# Mutations in a minibinder against Modifier of suppressor tRNAs

The starting design was a 93-residue minibinder that lay along a largely helical face of its target, Modifier of suppressor tRNAs. All structures and effects described here are computed predictions that have not been verified by measurement.

Target sequence: MNIQDRLQLLYTIEQAAFELVRKISDELPKGTKVRVREMNYFSGVIEEQVLTVNKVTYYESELSIQCESDDGLISYYGTDVDIEVIK

Starting design: SEPRVRYSYSGRSVTITESNARIVEAFLAALMAAPSLEEGRRRLSAIFEELEREAKPRDALGILIALSLALQQRTLSGDPEAAAEFEAHLRRQ

The two are predicted to dock like this:
């Protein structure tokens, strides 16, 4: 395949990614409670917190899940974070 | 926690599990080995169907982003006109 052919595959992959973000956003509407688990870099301990989803965005091949704590602190998460929806 | 692999190209990156990176590398090899655009499209459709069946949406997204960055690396390195064309496409989304 030449470069133009590979570009067509790239456009198709990016469109599929964009459609998946819409599906993820539908599953994480504003106000959704989530449990986030991540390793504390200094202690090595897995820390867990409950946050509220503000929004899900996708821009230039980057997913961002913006979450807010009860104290109003804002955090941003990508595809590699351990997030679980809570009822 | 499982080891992570970072895929990056042109200032964009994604970090995924090592297990998912092995999947990305298998998909990349299949696309790179396709002899024509028609075959490449067929293989890509099969990849999408497999991801829909087998992966949670966030895992599938991480795999697709990593696959895109890896294919960009293999396709756009050394071709600034193609790179600019692709970048303009991303901004339109």
């Amino acid at each position: 395949m030449n470069i133009q052919d590979r570009l067509q595959l790239l456009y198709t992959i990016e469109q599929a990614a964009f459609e998946l973000v819409r599906k993820i956003s539908d599953e994480l509407p504003k106000g959704t409670k989530v449990r986030v688990r991540e390793m504390n870099y200094f202690s090595g301990v897995i820390e867990e917190q409950v946050l509220t989803v503000n929004k899900v965005t996708y821009y230039e091949s980057e997913l961002s899940i913006q979450c807010e704590s009860d104290d109003g602190l804002i955090s941003y998460y990508g595809t590699d974070v351990d997030i679980e929806v809570i009822k | 926690s499982e080891p992570r692999v970072r895929y990056s190209y042109s200032g964009r990156s994604v970090t995924i599990t090592e297990s998912n990176a092995r999947i990305v590398e298998a998909f990349l090899a299949a696309l790179m080995a396709a002899p024509s655009l028609e075959e490449g499209r067929r293989r890509l459709s099969a990849i999408f169907e497999e991801l829909e069946r087998e992966a949670k949406p966030r895992d599938a997204l991480g795999i697709l982003i990593a696959l895109s960055l890896a294919l960009q690396q293999r396709t756009l390195s050394g071709d600034p006109e193609a790179a600019a064309e692709f970048e303009a496409h991303l901004r339109r989304q």

The binder's third helix formed the center of the interface. Its Leu61, Leu64, Leu67 and Leu71 followed a nonpolar stripe running from Ile24 to Leu10 of the target, while its Arg58 hydrogen-bonded to the target backbone at Val81 and Ile83. The binder's second helix covered target Leu9 and Thr12, and its fourth helix met target Tyr11 and Glu14.

Each trial compared one binder mutation with the reference, meaning the best design up to that point. A mutation was carried forward only if it improved on that design.

## Trial 1: threonine in place of Glu85

Threonine in place of Glu85 produced predicted binding equivalent to that of the starting design. The fourth-helix glutamate had grazed target Gln4, Leu7 and Tyr11, whereas the shorter threonine brushed only Tyr11. New polar contacts elsewhere, including a salt bridge from binder Arg12 to target Glu60, brought no net benefit.

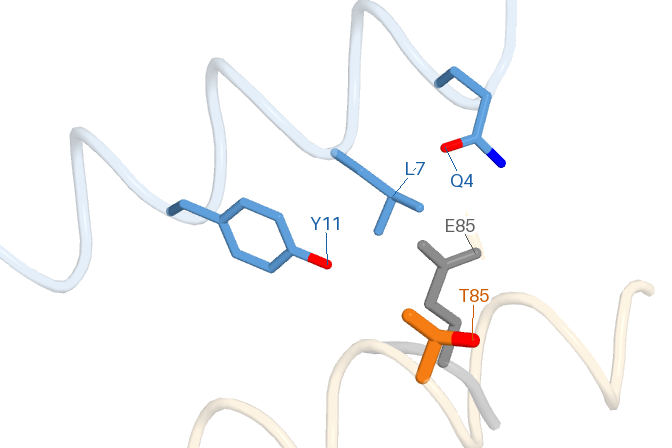
Threonine (orange) in place of Glu85 (gray), with target Gln4, Leu7 and Tyr11 in blue. Here and below, any dashes link polar atoms that lie close in one sampled model; the text goes by what most predictions agree on, which may be fewer bonds.

## Trial 2: alanine in place of Gly62

Incorporating alanine in place of Gly62 was predicted to boost affinity. This third-helix glycine had scarcely reached target Thr79, but alanine rested against it. Binder Leu90 also gained contact with target Glu60, while binder Ile65 lost contact with target Ser61. The added methyl group plausibly filled a small gap, and alanine's greater helical preference may have steadied the main binding helix. This design became the reference.

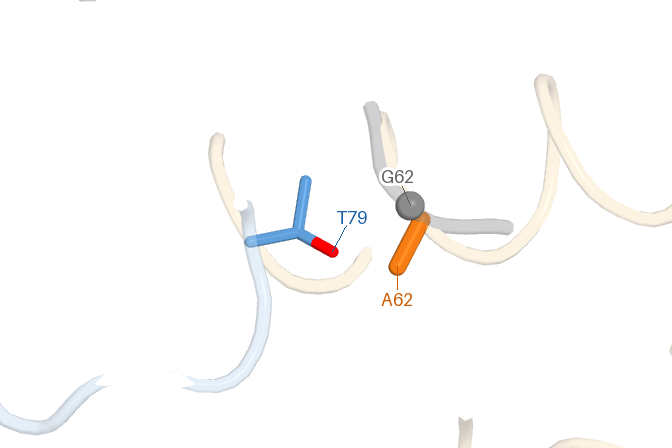
Alanine in place of Gly62, with target Thr79.

## Trial 3: tyrosine in place of Leu67

The binder bearing tyrosine in place of Leu67 was predicted to engage the target about as tightly as the reference did. Both side chains lay against target Ile13, suggesting that this third-helix site had room for a ring but no need for one. Contacts elsewhere were both gained and lost, and leucine was retained.

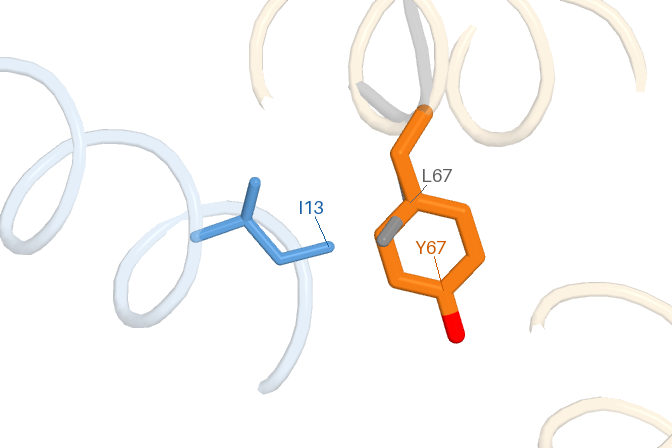
Tyrosine in place of Leu67, with target Ile13.

## Trial 4: leucine in place of Arg41

Leucine in place of Arg41 gave computed binding equivalent to that of the reference. The second-helix arginine had only skimmed target Gln8 and Leu9, whereas leucine settled against Leu9 and Thr12. That nonpolar gain may have been offset, since binder Arg74 lost a backbone hydrogen bond to target Arg6 and binder Asp79 parted from target Ile3.

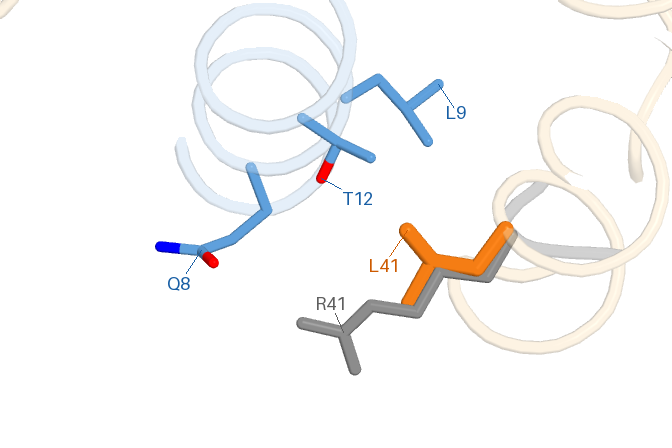
Leucine in place of Arg41, with target Gln8, Leu9 and Thr12.

## Trial 5: valine in place of Thr75

Incorporating valine in place of Thr75 left predicted affinity essentially unaltered. Valine has nearly the shape of threonine, with a methyl group instead of the hydroxyl, and it kept the same contacts with target Arg6 and Leu10. The hydroxyl therefore seemed dispensable at this third-helix position.

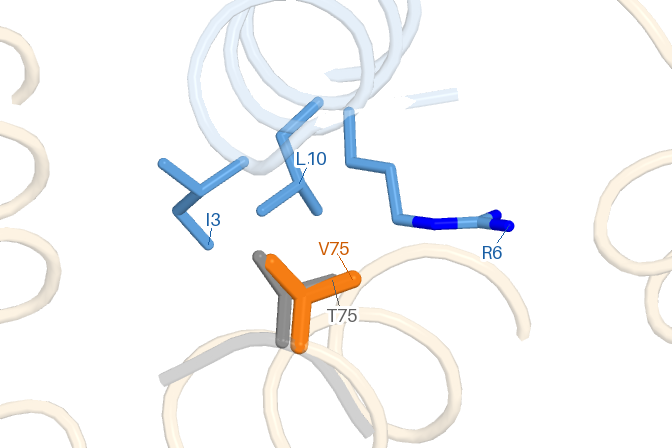
Valine in place of Thr75, with target Ile3, Arg6 and Leu10.

## Trial 6: phenylalanine in place of Asp79

The binder bearing phenylalanine in place of Asp79 was expected to hold the target as tightly as the reference did. Either loop residue leaned on target Ile3, which binder Ala82 now also reached. An aromatic ring would ordinarily suit isoleucine better than a carboxylate would, so the contacts did not explain the lack of gain.

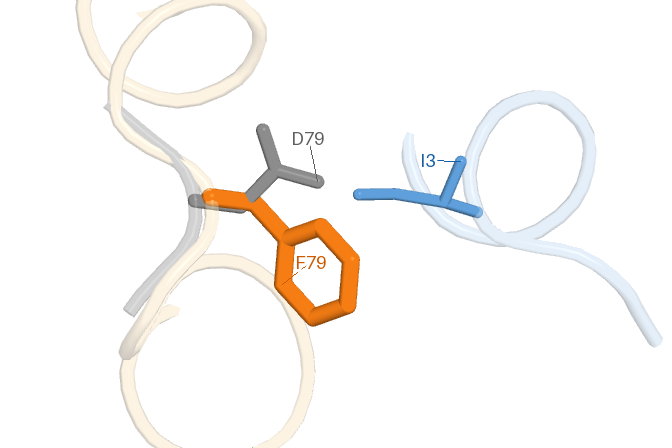
Phenylalanine in place of Asp79, with target Ile3.

## Trial 7: tyrosine in place of Ala34

Compared with the reference, tyrosine in place of Ala34 produced equivalent modelled binding. Despite its size, tyrosine made only the glancing contact with target Met1 that alanine had made from this loop. Chain ends are often mobile, and this one may have offered little firm surface.

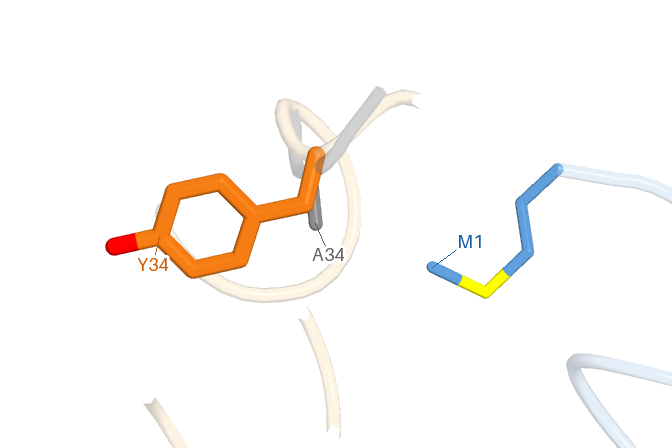
Tyrosine in place of Ala34, with target Met1.

## Trial 8: phenylalanine in place of Leu76

Incorporating phenylalanine in place of Leu76 raised predicted affinity. The third-helix leucine had merely grazed target Leu7, whereas the ring lay against both Leu7 and Leu10, probably covering this nonpolar patch more fully.

Further along the helix, binder Ala60 and Leu64 gained contact with target Leu20. Binder Leu64 and Ile65 drew away from target Ala17 and Tyr58, respectively, and binder Ser68 lost its hydrogen bond to target Glu14. This design, which also carried Ala62, became the reference.

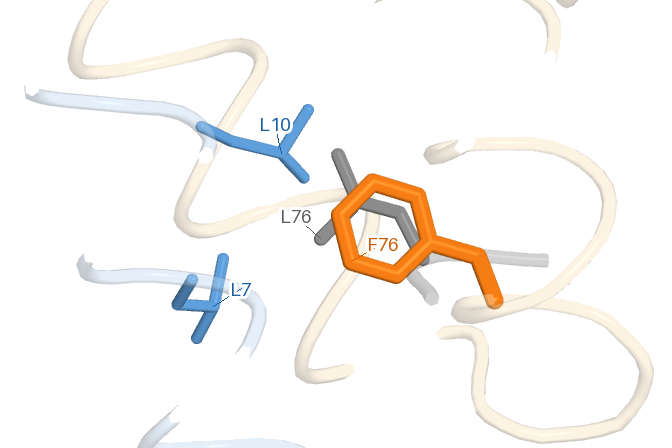
Phenylalanine in place of Leu76, with target Leu7 and Leu10.

## Trial 9: glutamine in place of Arg41

The binder bearing glutamine in place of Arg41 was computed to engage the target as tightly as the reference did. Where arginine had brushed target Gln8 and Leu9, glutamine sat against Leu9 and Thr12 and hydrogen-bonded to the latter. Such a bond may only repay the cost of taking both polar groups away from water.

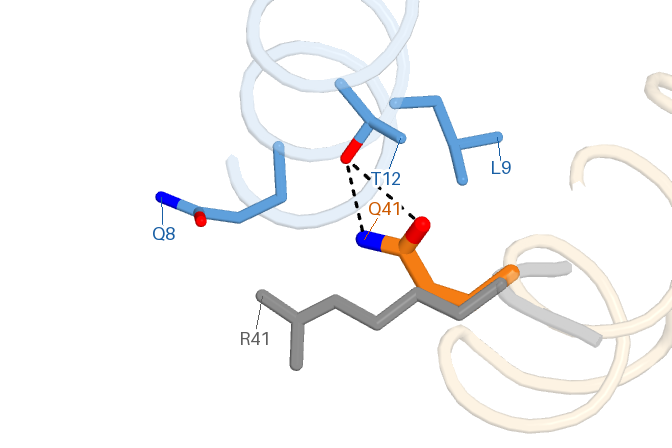
Glutamine in place of Arg41, with target Gln8, Leu9 and Thr12.

## Trial 10: glycine in place of Ser36

Glycine in place of Ser36 yielded predicted binding on a par with the reference. Both loop residues made only marginal contact with target Met1, so the serine side chain probably contributed little. The reference's salt bridge between binder Arg12 and target Glu60 disappeared without evident cost.

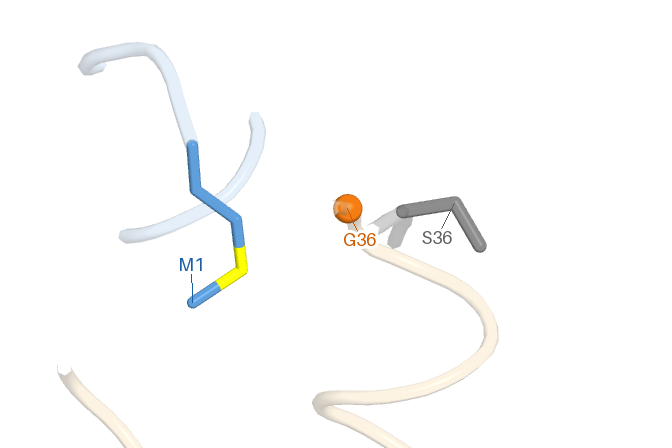
Glycine in place of Ser36, with target Met1.

## Trial 11: phenylalanine in place of Tyr9

Incorporating phenylalanine in place of Tyr9 did not appreciably alter computed affinity. Neither ring made lasting contact with the target from the binder's first strand. Binder Arg12 lost both its salt bridge to target Glu60 and its hydrogen bond to that residue's backbone, suggesting that this pairing mattered little.

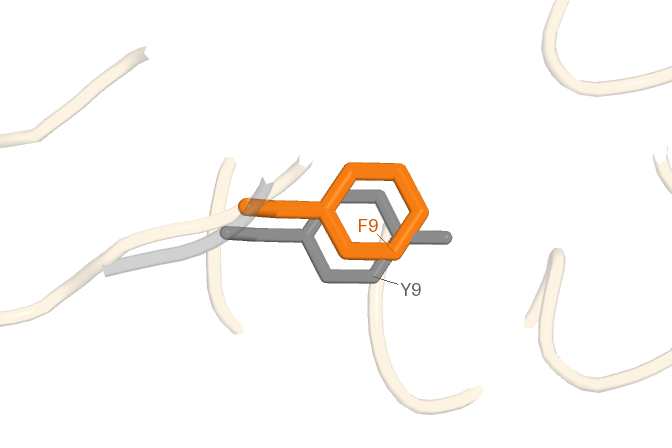
Phenylalanine in place of Tyr9, with no target residue close enough to be drawn.

## Trial 12: glutamate in place of Gln73

The binder bearing glutamate in place of Gln73 was predicted to bind as tightly as the reference did. Although the position belonged to the central third helix, neither residue consistently reached the target, so the new negative charge apparently had no partner there.

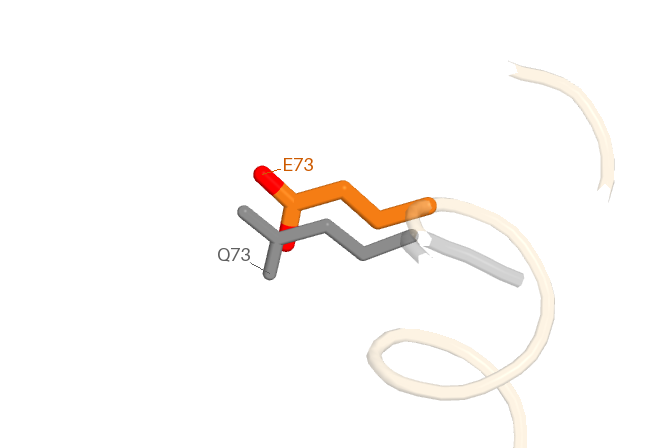
Glutamate in place of Gln73, with no target residue near enough to show.

## Trial 13: histidine in place of Arg4

Histidine in place of Arg4 produced modelled binding equivalent to that of the reference. The first-strand arginine had faintly touched target Asp80, and histidine lost that contact. The opposite charges had probably been too loosely paired to matter. The polar bonds from binder Arg12 to target Glu60 were again lost.

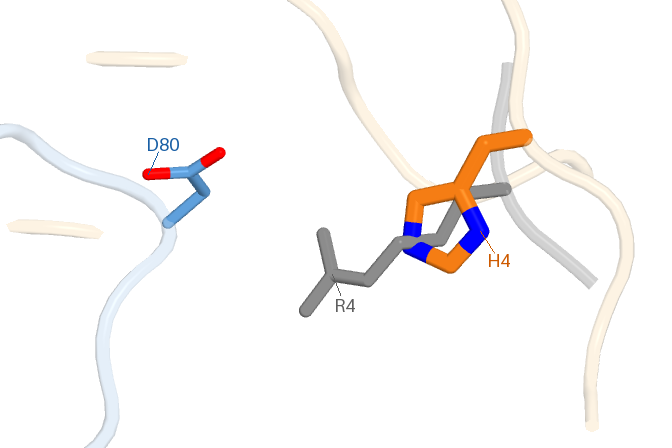
Histidine in place of Arg4, with target Asp80.

## Trial 14: alanine in place of Glu52

Incorporating alanine in place of Glu52 was predicted to leave affinity about the same. The mutation removed a salt bridge from the second helix to target Lys23, while binder Leu90 gained contact with target Glu60. Surface salt bridges often add little because water competes for both charges, which may have applied here.

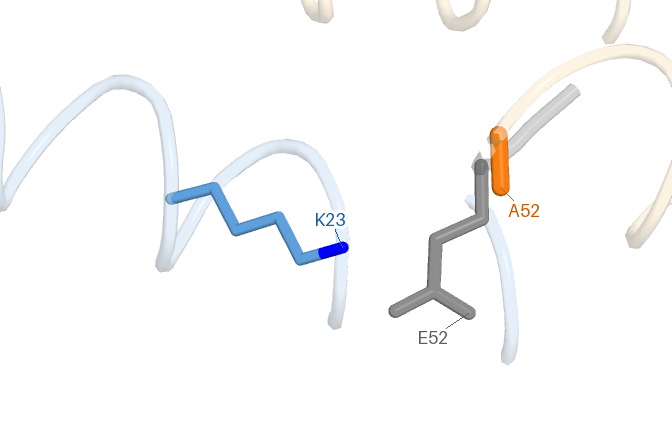
Alanine in place of Glu52, with target Lys23.

## Trial 15: tryptophan in place of Glu52

The binder bearing tryptophan in place of Glu52 was expected to engage the target about as tightly as the reference did. It exchanged the salt bridge to target Lys23 for contact with target Ala16, Glu19 and Leu20. With acidic, small and aromatic residues faring alike, the position appeared permissive.

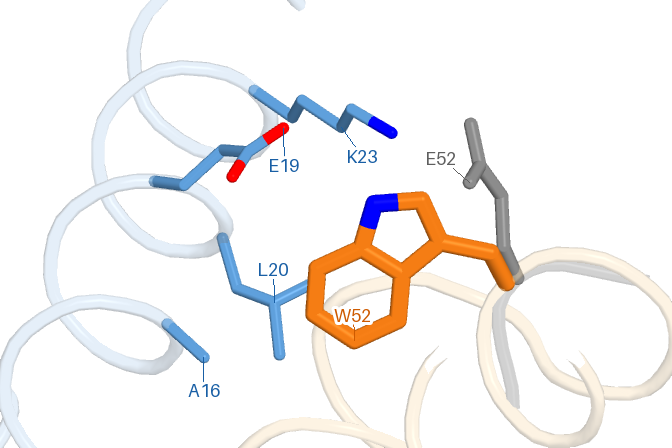
Tryptophan in place of Glu52, with target Ala16, Glu19, Leu20 and Lys23.

## Trial 16: aspartate in place of Ser45

Aspartate in place of Ser45 gave predicted binding that matched the reference. Neither residue held a persistent contact with the target from this second-helix site, which probably explained why the added charge made no clear difference.

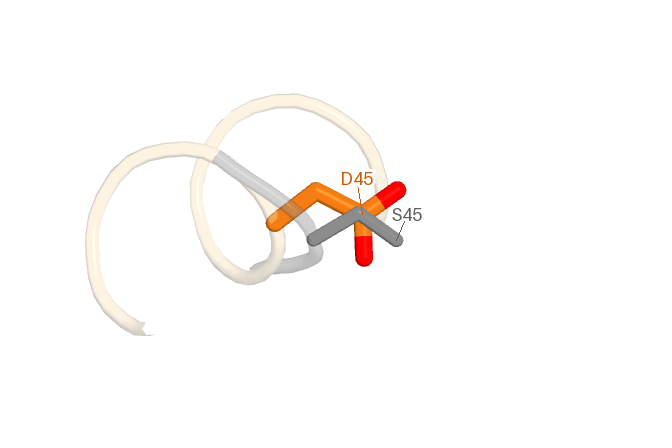
Aspartate in place of Ser45, with no target residue close enough to appear.

## Trial 17: leucine in place of Arg41

Incorporating leucine in place of Arg41, now alongside Phe76, again left computed affinity essentially unchanged. Leucine replaced arginine's light touch on target Gln8 and Leu9 with closer contact to Leu9 and Thr12. This time nothing was lost elsewhere, which weakened the idea that offsetting losses had masked a benefit in trial 4.

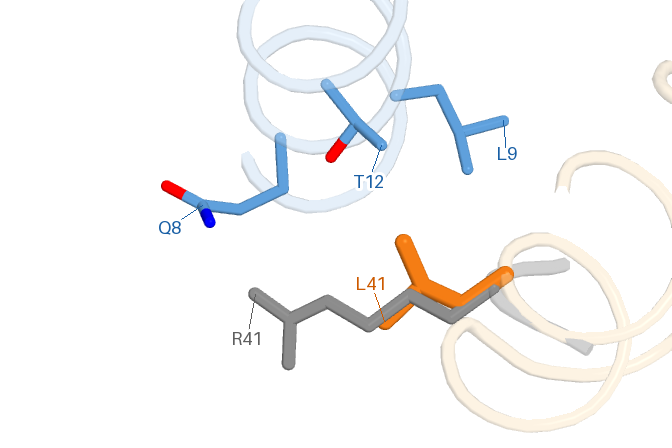
Leucine in place of Arg41, with target Gln8, Leu9 and Thr12.

## Trial 18: leucine in place of Glu85

The binder bearing leucine in place of Glu85 was modelled as holding the target as tightly as the reference did. In this reference, glutamate hydrogen-bonded to target Tyr11, whereas leucine only skimmed target Leu7 and Tyr11. The hydrogen bond thus seemed expendable, but leucine offered no advantage and was not kept.

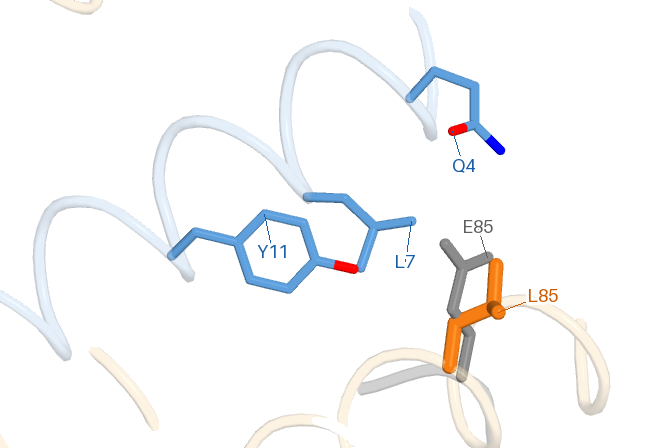
Leucine in place of Glu85, with target Gln4, Leu7 and Tyr11.

## Final design: alanine in place of Gly62 and phenylalanine in place of Leu76

The best design carried the mutations from trials 2 and 8, both in the third helix. It was predicted to be a far better binder than the starting design, and its interface was modelled with confidence.

Final design: SEPRVRYSYSGRSVTITESNARIVEAFLAALMAAPSLEEGRRRLSAIFEELEREAKPRDALAILIALSLALQQRTFSGDPEAAAEFEAHLRRQ

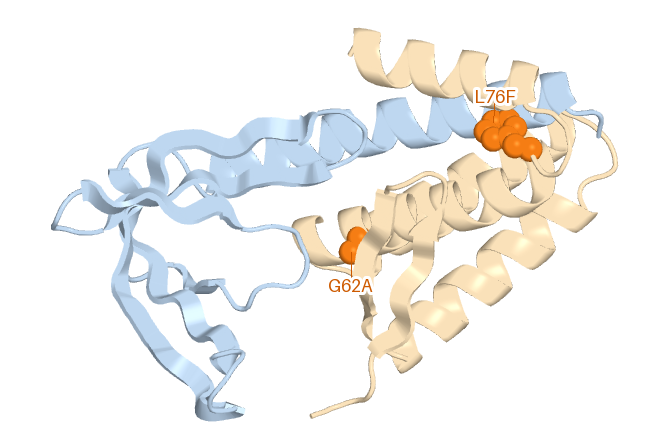
The whole final complex, with the target in pale blue, the binder in pale orange and the side chains of binder Ala62 and Phe76 as orange spheres.

## What the target wants from a binder

The predictions favored a helix presenting nonpolar side chains along the target's stripe from Leu7 to Ile24. Binder Leu61, Leu64, Leu67 and Leu71 formed this core, flanked by Leu37, Leu44, Phe48 and Phe86, with Arg58 bonding to the target backbone. Of these, only Leu67 was varied, and it tolerated tyrosine, so their importance was inferred from contacts. The gains came from modestly enlarging binder residues that almost reached the target: a small, helix-favoring side chain at position 62 against target Thr79, and an aromatic one at position 76 over target Leu7 and Leu10.

No mutation was clearly harmful, so the trials showed only where effort went unrewarded. The predictions gave no reason to alter residues out of contact with the target, to add bulk near target Met1 and Ile3, or to rely on polar bonds to target Tyr11, Thr12, Lys23 or Glu60. Even extra nonpolar contact from binder positions 41 and 52 brought no clear gain. What they favored was a closer nonpolar fit along the binder's central helix.